# An antibody Fv against an HTH cro/C1-type domain

The binder, an antibody Fv, covered a largely helical surface of an HTH cro/C1-type domain-containing protein, where exposed hydrophobic side chains sat among charged and polar ones. Every structure and binding effect described here was computed, not measured.

Target sequence: MMNIIIQRAIDIAGSQKKLADLCGVAQPTVWRWLHGGGIDARYVMKIVSATNGKLKPADIRPDLAQLLEANNTVA

Starting Fv: VH: EVQLVESGGGLVQPGGSLRLSCATSGFTFEDYAMSWVRQPPGKALEWLGFIADKEDGGTTEYSASVKGRFSISRDNSQSILYLQMNTLRAEDSATYYCARSRYSSNIGAYWGQGTSVTVSS VL: DIVMTQSPSSLAVSAGEKVTMSCKSSQSYGENKYIDLSIAWYQQKPGQSPKLLIYWTDERASGVPDRFTGSGSGTDFTLTINGVQAEDLAVYYCKQYYGRSTFGGGTKLELK

Computed backbone of the complex, before any changes:
Amino acid sequence: MMNIIIQRAIDIAGSQKKLADLCGVAQPTVWRWLHGGGIDARYVMKIVSATNGKLKPADIRPDLAQLLEANNTVA
Amino acid sequence: EVQLVESGGGLVQPGGSLRLSCATSGFTFEDYAMSWVRQPPGKALEWLGFIADKEDGGTTEYSASVKGRFSISRDNSQSILYLQMNTLRAEDSATYYCARSRYSSNIGAYWGQGTSVTVSS
Amino acid sequence: DIVMTQSPSSLAVSAGEKVTMSCKSSQSYGENKYIDLSIAWYQQKPGQSPKLLIYWTDERASGVPDRFTGSGSGTDFTLTINGVQAEDLAVYYCKQYYGRSTFGGGTKLELK
Repeated sequence: MMNIIIQRAIDIAGSQKKLADLCGVAQPTVWRWLHGGGIDARYVMKIVSATNGKLKPADIRPDLAQLLEANNTVA
Repeated sequence: EVQLVESGGGLVQPGGSLRLSCATSGFTFEDYAMSWVRQPPGKALEWLGFIADKEDGGTTEYSASVKGRFSISRDNSQSILYLQMNTLRAEDSATYYCARSRYSSNIGAYWGQGTSVTVSS
Repeated sequence: DIVMTQSPSSLAVSAGEKVTMSCKSSQSYGENKYIDLSIAWYQQKPGQSPKLLIYWTDERASGVPDRFTGSGSGTDFTLTINGVQAEDLAVYYCKQYYGRSTFGGGTKLELK
């Protein structure tokens, strides 16, 4: 099952290889992102930049946004 | 320049078969997903199916209206997309377009000029 | 499969006017709202092949004039032409392209 957000990032960047180049990873890493592999948090902002900010961090890793919101409300 | 040229259309009897070709040039064919779309005279566009690029394994997906009767394939070495149409019916009469995706998504960024298929007895 | 319903089926406007046309999907992928945004718009001028205008709901394709804008969410999507020109005479189709793609029935734009 393909990751829809990564598919959108690829469409903006123009190919898996172009997205990989912009993110500083090998093309197989983007393939794994697309096919359900986890996306290491250190690449979130690189993907954001590769899409010229069209995608937001919460689009790529929504669990990180939820975790931050949960921490803020537990005080 | 990106070019897509469909061919192989014509007149065919109901129940017959026909193979359409889409010859491509001006881009690295294997890097792009491809699709087929048809349009009966005076009617709306109808998506028929999709074949993935080489990186995604060339997998196919079909509309319910043609699944089991139509088959999409690609020859990456010759840069040709094919549509095999079997068990043709009158309602399959249309102009058939091939389209190149923007990349892996079925977006259809570049289109050929179409080839006409007429199914009649 | 998703049914895409376009309205109106046709409309006529004067050059320079703002045009808005609607595309509605039969369901939303509520569990992943970004799947809903897999919407493209195509222009087909008389006797020509379709041309991509908009993809991912609001992304303009290369070479498409600024007067064309897409928007929407959930099940409701629009194409807006801000300042219609004579060359915009065409049928406009929306298409959902997640999984099995489906086109809408089209909106025919005519100039008075």

Numbering is sequential along each chain, and residues without a heavy-chain or light-chain label belong to the target. At the start, the light chain covered Ile4, Ile5, Arg8, Lys54 and Asp59, the heavy chain covered Met2, Gln7, Ile10 and Gly14 to Gln16, and both reached Asp11. Each candidate was built on the template, the best design up to that point, and compared with it.

## Candidate 1

Heavy-chain Asp56Glu + light-chain Asp36Tyr gave a binder likely looser than the template. Heavy-chain Asp56, in CDR-H2, had rested against Met2, while light-chain Asp36, in CDR-L1, had no stable contact. The candidate could not be placed reliably, so neither mutation could be singled out.

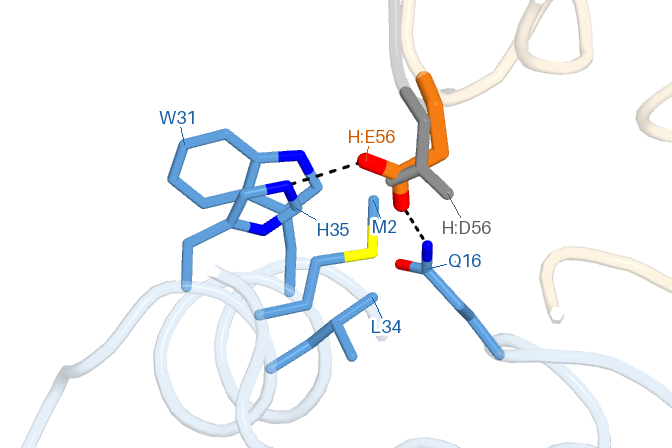
Heavy-chain Asp56Glu with target Met2, Gln16 and His35, showing the old side chain in gray, the new in orange and the target in blue. Only one of the repeated predictions is pictured each time, with dashes for its possible hydrogen bonds; some don't hold up in repeat predictions, and the text doesn't count them.

## Candidate 2

Per the model, light-chain Ser38Val probably did not alter affinity. Valine packed against Ile4, which the CDR-L1 serine had only grazed. However, hydrogen bonds from heavy-chain Arg102 to the Asp11 backbone and from light-chain Tyr34 to Asp59 disappeared, perhaps cancelling the hydrophobic gain. The template was kept.

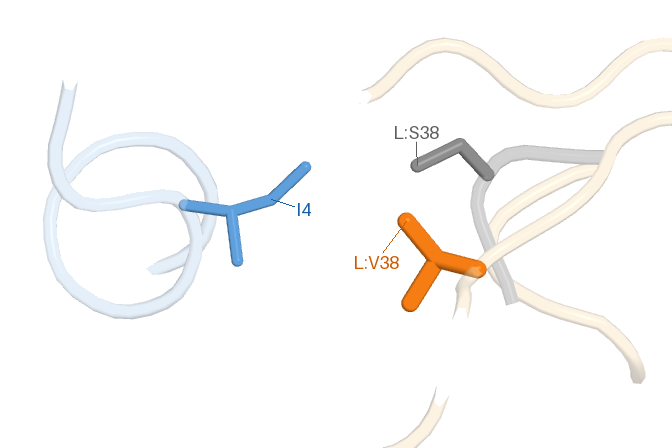
Light-chain Ser38Val with target Ile4.

## Candidate 3

Heavy-chain Ser104Asn was likely a setback for binding. This CDR-H3 serine had brushed Gln7, Ile10 and Asp11, and with asparagine no dependable pose emerged. The larger amide may not have fitted so close to the helix.

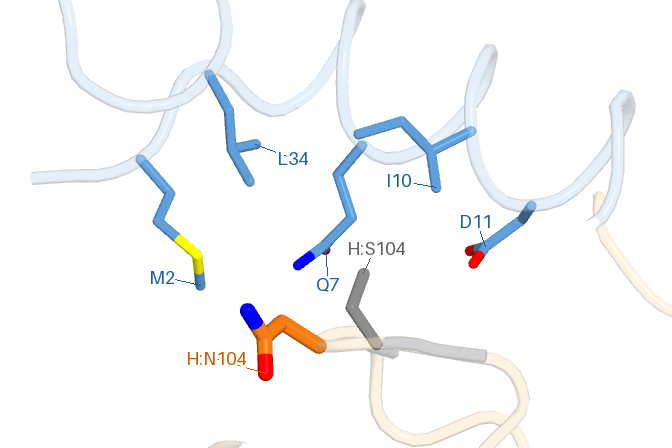
Heavy-chain Ser104Asn with target Gln7, Ile10 and Asp11.

## Candidate 4

Heavy-chain Glu55Ser + Asp56Tyr was predicted to be detrimental to binding. The two CDR-H2 acids had lain against Gln16 and Met2, respectively, and the candidate's placement was uncertain. Losing both carboxylates or adding a bulky ring could have been responsible.

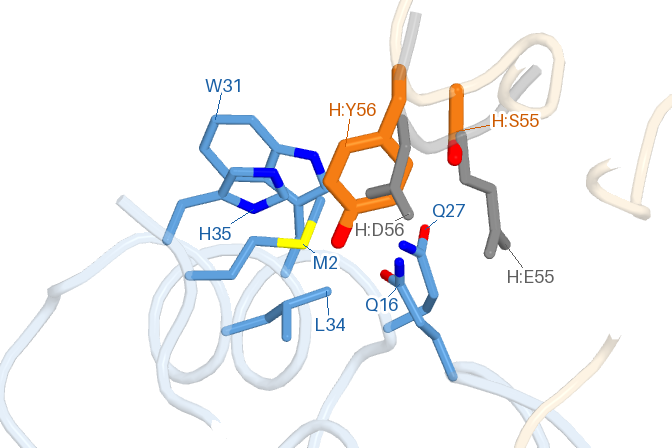
Heavy-chain Glu55Ser + Asp56Tyr laid onto the template's pose, with target Met2, Gln16 and Trp31.

## Candidate 5

Heavy-chain Asp56Glu + Ser105Ile produced a binder likely tighter than the template. Heavy-chain Glu56 left Met2 and, being one methylene longer, could hydrogen-bond to Gln16 and His35. Heavy-chain Ile105 gave up the serine's Gln7 contact and Asp11 hydrogen bond to pack on Met2, a good match for a nonpolar side chain. Heavy-chain Arg102 also gained a salt bridge to Asp11. Credit could not be divided, and the pair became the template.

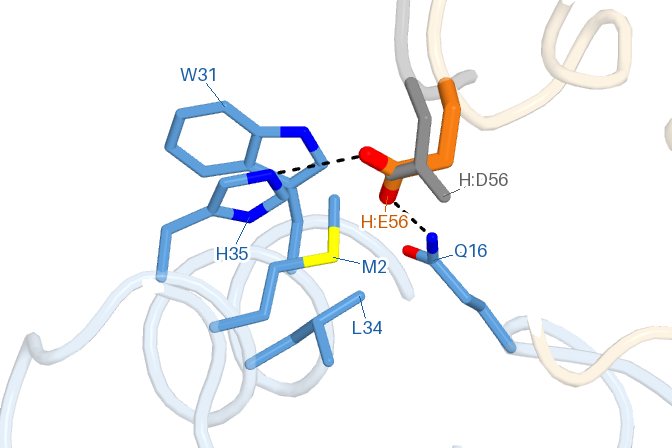
Heavy-chain Asp56Glu with target Met2, Gln16 and His35.

## Candidate 6

According to the model, light-chain Glu59Asp probably left affinity unchanged. The shorter CDR-L2 acid lost its packing on Lys54 but kept salt bridges to Arg8 and Lys54, and light-chain Asp58 gained one to Lys54. Charge apparently mattered more than length. The mutation was not adopted here.

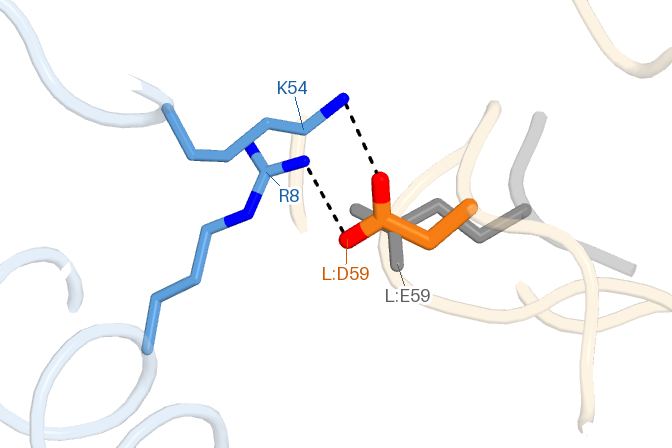
Light-chain Glu59Asp with target Arg8 and Lys54.

## Candidate 7

Heavy-chain Glu55Trp + light-chain Glu59Arg was likely a major setback. Heavy-chain Glu55 had accepted hydrogen bonds from the backbone of Gln16 and Lys17, which tryptophan cannot do. Light-chain Glu59 had paired with Arg8 and Lys54, which would be expected to repel arginine. Either change could explain why no convincing complex was predicted.

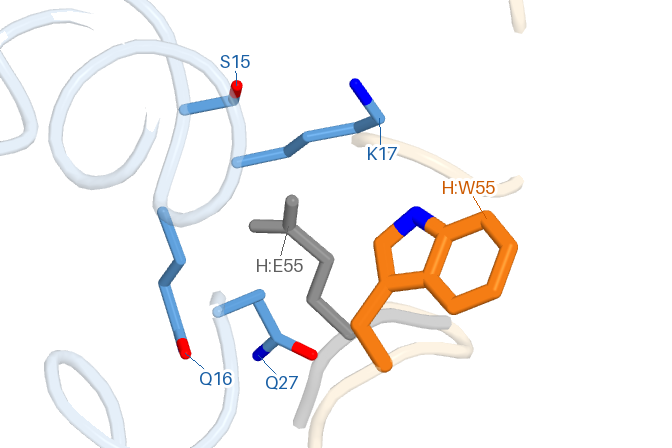
Heavy-chain Glu55Trp laid onto the template's pose, with target Ser15, Gln16 and Lys17.

## Candidate 8

Applied to this binder, heavy-chain Tyr103Val + light-chain Glu59Asp was predicted to be strongly beneficial. In the template, the CDR-H3 tyrosine only skimmed Ile10, Asp11 and Gly14, whereas valine packed on Asp11 and Gly14. Light-chain Asp59 retained both salt bridges. Since that mutation alone had been neutral, valine probably drove the gain, its compact shape suiting the surface at a glycine. Both mutations entered the template.

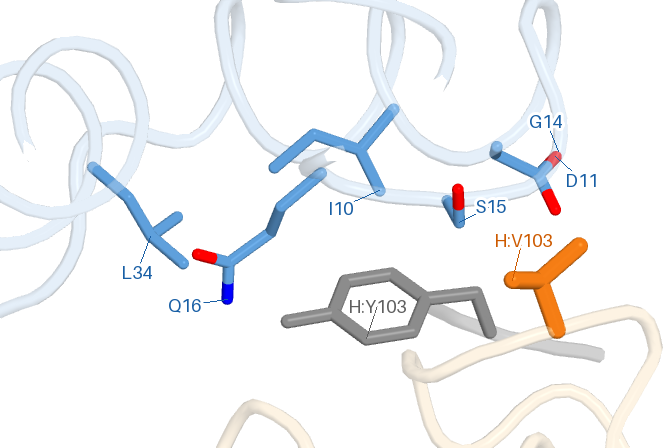
Heavy-chain Tyr103Val with target Ile10, Asp11 and Gly14.

## Candidate 9

With heavy-chain Ser104Asn + light-chain Asp36Tyr, the binder was likely far looser than the template. The serine had lightly touched Ile10, and the aspartate had no regular partner. No reliable pose was found, as in the earlier candidates carrying either mutation.

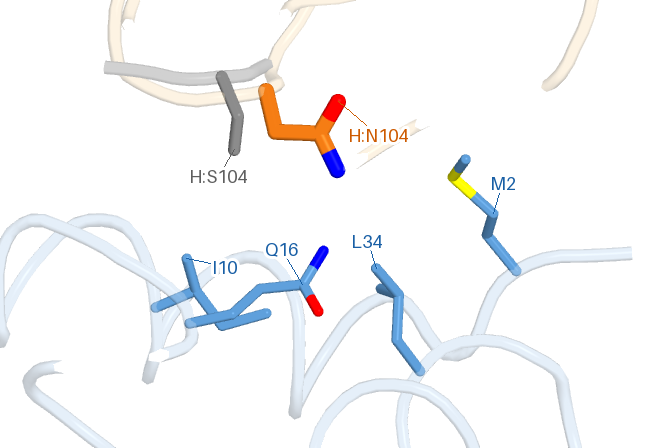
Heavy-chain Ser104Asn with target Met2, Ile10 and Gln16.

## Candidate 10

Per the model, light-chain Leu37Phe + Tyr55Leu probably lowered affinity sharply. In CDR-L1, phenylalanine lost the leucine's faint contact with Arg8, while the new framework leucine grazed Asp11 just as tyrosine had. These small differences did not explain so large a drop.

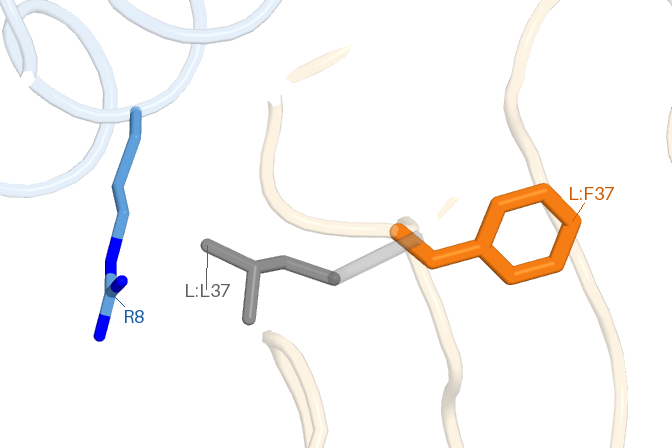
Light-chain Leu37Phe with target Arg8.

## Candidate 11

Light-chain Asp36Tyr alone was likely a large setback, sufficient to leave the complex without a trustworthy pose. The aspartate had no lasting target contact, so it may instead have helped shape CDR-L1. The result also suggested that this mutation had handicapped candidates 1 and 9.

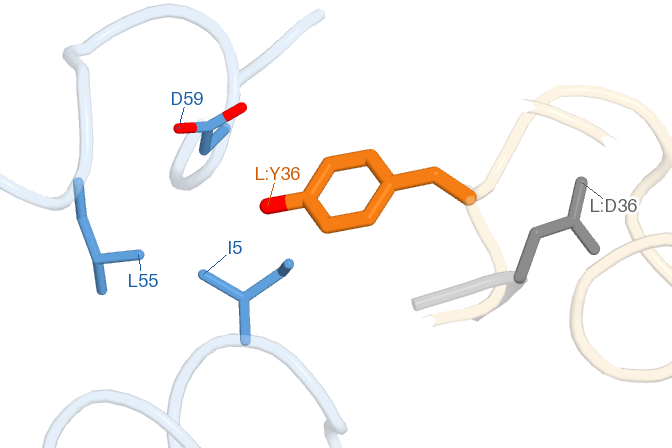
Light-chain Asp36Tyr with target Ile5, Leu55 and Asp59.

## Candidate 12

Light-chain Ile35Ala was predicted to be highly detrimental to binding. The CDR-L1 isoleucine had packed against Ile4, and the alanine candidate could not be positioned with confidence. A methyl group was presumably too small to cover that hydrophobic side chain.

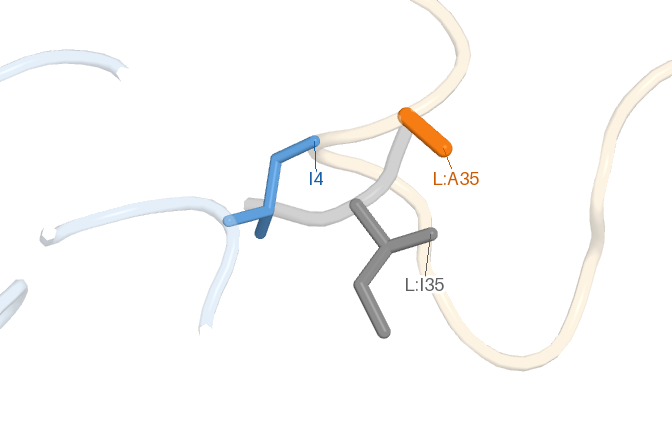
Light-chain Ile35Ala with target Ile4.

## Candidate 13

Heavy-chain Gly57Phe yielded a binder likely tighter than the template. The CDR-H2 glycine had no consistent contact. Phenylalanine just reached Trp31, and neighboring heavy-chain Glu56 gained a hydrogen bond to that tryptophan. With the ring's contact so light, the benefit may have come partly from steadying the loop. This candidate became the template.

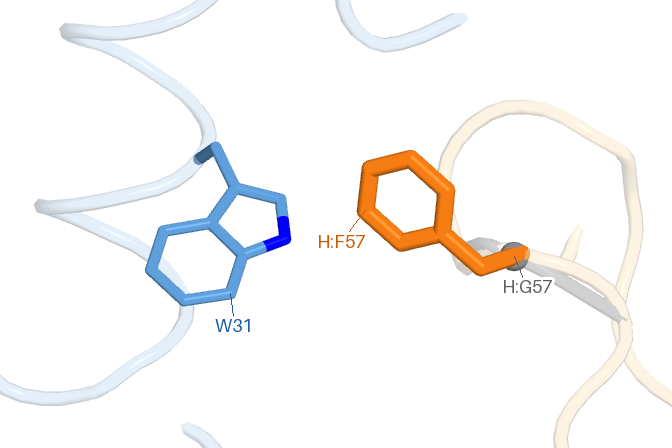
Heavy-chain Gly57Phe with target Trp31.

## Candidate 14

The model indicated that light-chain Tyr55Arg + Tyr98Met probably cut affinity substantially. The arginine only brushed Asp11, forming no salt bridge. In CDR-L3, methionine kept the tyrosine's contact with Met1 but lost Ile4. Light-chain Tyr34 also stopped packing on Ile5 and Asp59, and heavy-chain Val103 on Gly14. New contacts with Pro62 and the Gly14 backbone apparently did not compensate.

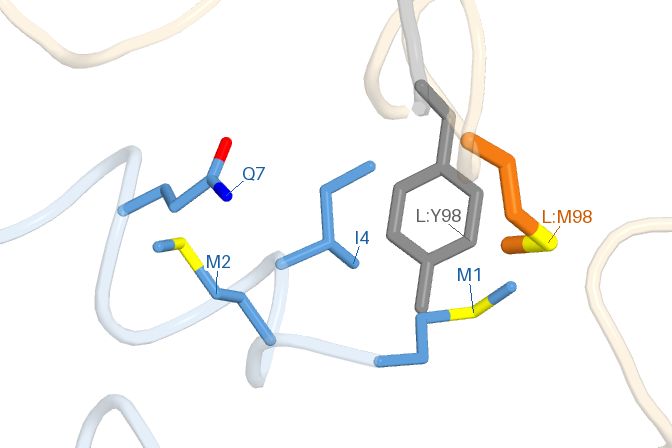
Light-chain Tyr98Met with target Met1 and Ile4.

## Candidate 15

Light-chain Asp58Glu + Tyr98His was likely a severe setback. In CDR-L2, glutamate lost the aspartate's marginal contact with Arg8, while histidine held Ile4 but lost Met1. Light-chain Tyr34 again lost its packing on Ile5 and Asp59, although light-chain Ile35 picked up Ile5. Neither replacement for light-chain Tyr98 spanned both Met1 and Ile4, though neither was tested alone.

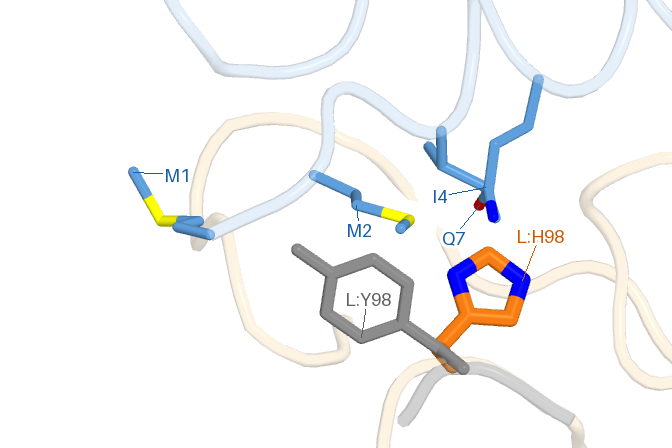
Light-chain Tyr98His with target Met1 and Ile4.

## Candidate 16

Applied to the template, light-chain Tyr34Leu + Ser38Arg was predicted to weaken binding. Leucine still packed on Ile5 but, lacking the ring and hydroxyl, lost both the packing and the hydrogen bond with Asp59. Arginine lay against Ile4, which serine had scarcely touched, putting a charge near a hydrophobic patch. Either could have been costly, and the template stood.

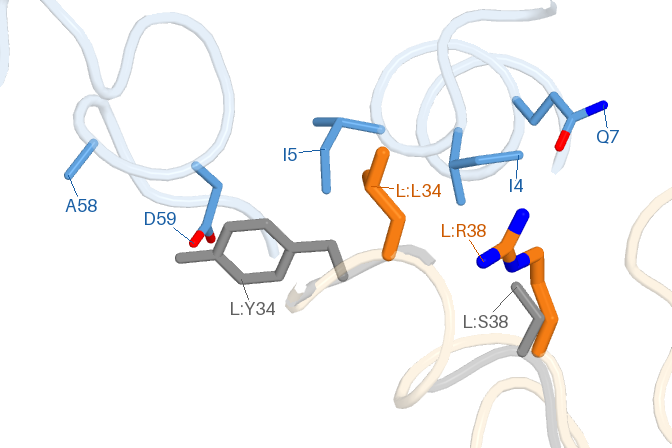
Light-chain Tyr34Leu + Ser38Arg with target Ile4, Ile5 and Asp59.

## The best design and what the target wanted

Candidate 13 was best overall, with a confidently modelled interface and far better predicted binding than the start. It carried heavy-chain Asp56Glu + Gly57Phe + Tyr103Val + Ser105Ile and light-chain Glu59Asp.

Final Fv: VH: EVQLVESGGGLVQPGGSLRLSCATSGFTFEDYAMSWVRQPPGKALEWLGFIADKEEFGTTEYSASVKGRFSISRDNSQSILYLQMNTLRAEDSATYYCARSRVSINIGAYWGQGTSVTVSS VL: DIVMTQSPSSLAVSAGEKVTMSCKSSQSYGENKYIDLSIAWYQQKPGQSPKLLIYWTDDRASGVPDRFTGSGSGTDFTLTINGVQAEDLAVYYCKQYYGRSTFGGGTKLELK

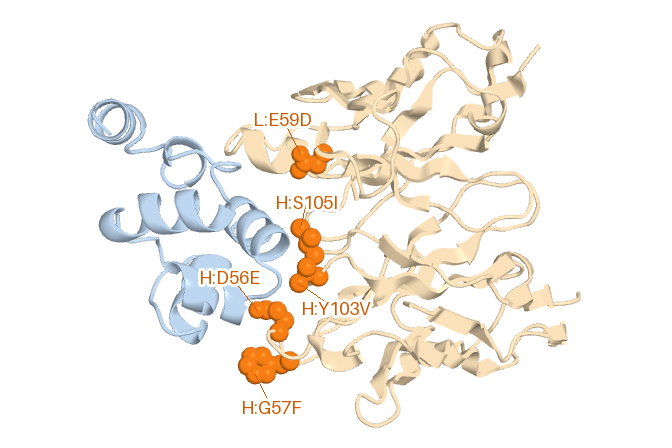
The final complex, with the target in pale blue, the binder in pale orange and the side chains that differ from the start as orange spheres.

On the light-chain side, the predictions favored large hydrophobic side chains around Met1, Ile4 and Ile5, supplied by light-chain Tyr34, Ile35, Trp56 and Tyr98. Light-chain Tyr34 and Trp56 also hydrogen-bonded to Asp59 and Asp11, respectively. Arg8 and Lys54 were well served by an acid of either length at light-chain position 59.

On the heavy-chain side, the favored design set heavy-chain Glu55 against the Gln16 and Lys17 backbone, heavy-chain Glu56 toward Gln16, Trp31 and His35, and heavy-chain Phe57 beside Trp31. In CDR-H3, heavy-chain Arg102 paired with Asp11, compact heavy-chain Val103 fitted against Asp11 and Gly14, and heavy-chain Ile105 ended up on Gln7.

The predictions argued most directly against shrinking light-chain Ile35, placing tyrosine at light-chain position 36, or placing asparagine at heavy-chain position 104. On evidence from paired mutations only, they also discouraged reversing the charge at light-chain position 59 and replacing heavy-chain Glu55 or light-chain Tyr34, Tyr55 or Tyr98.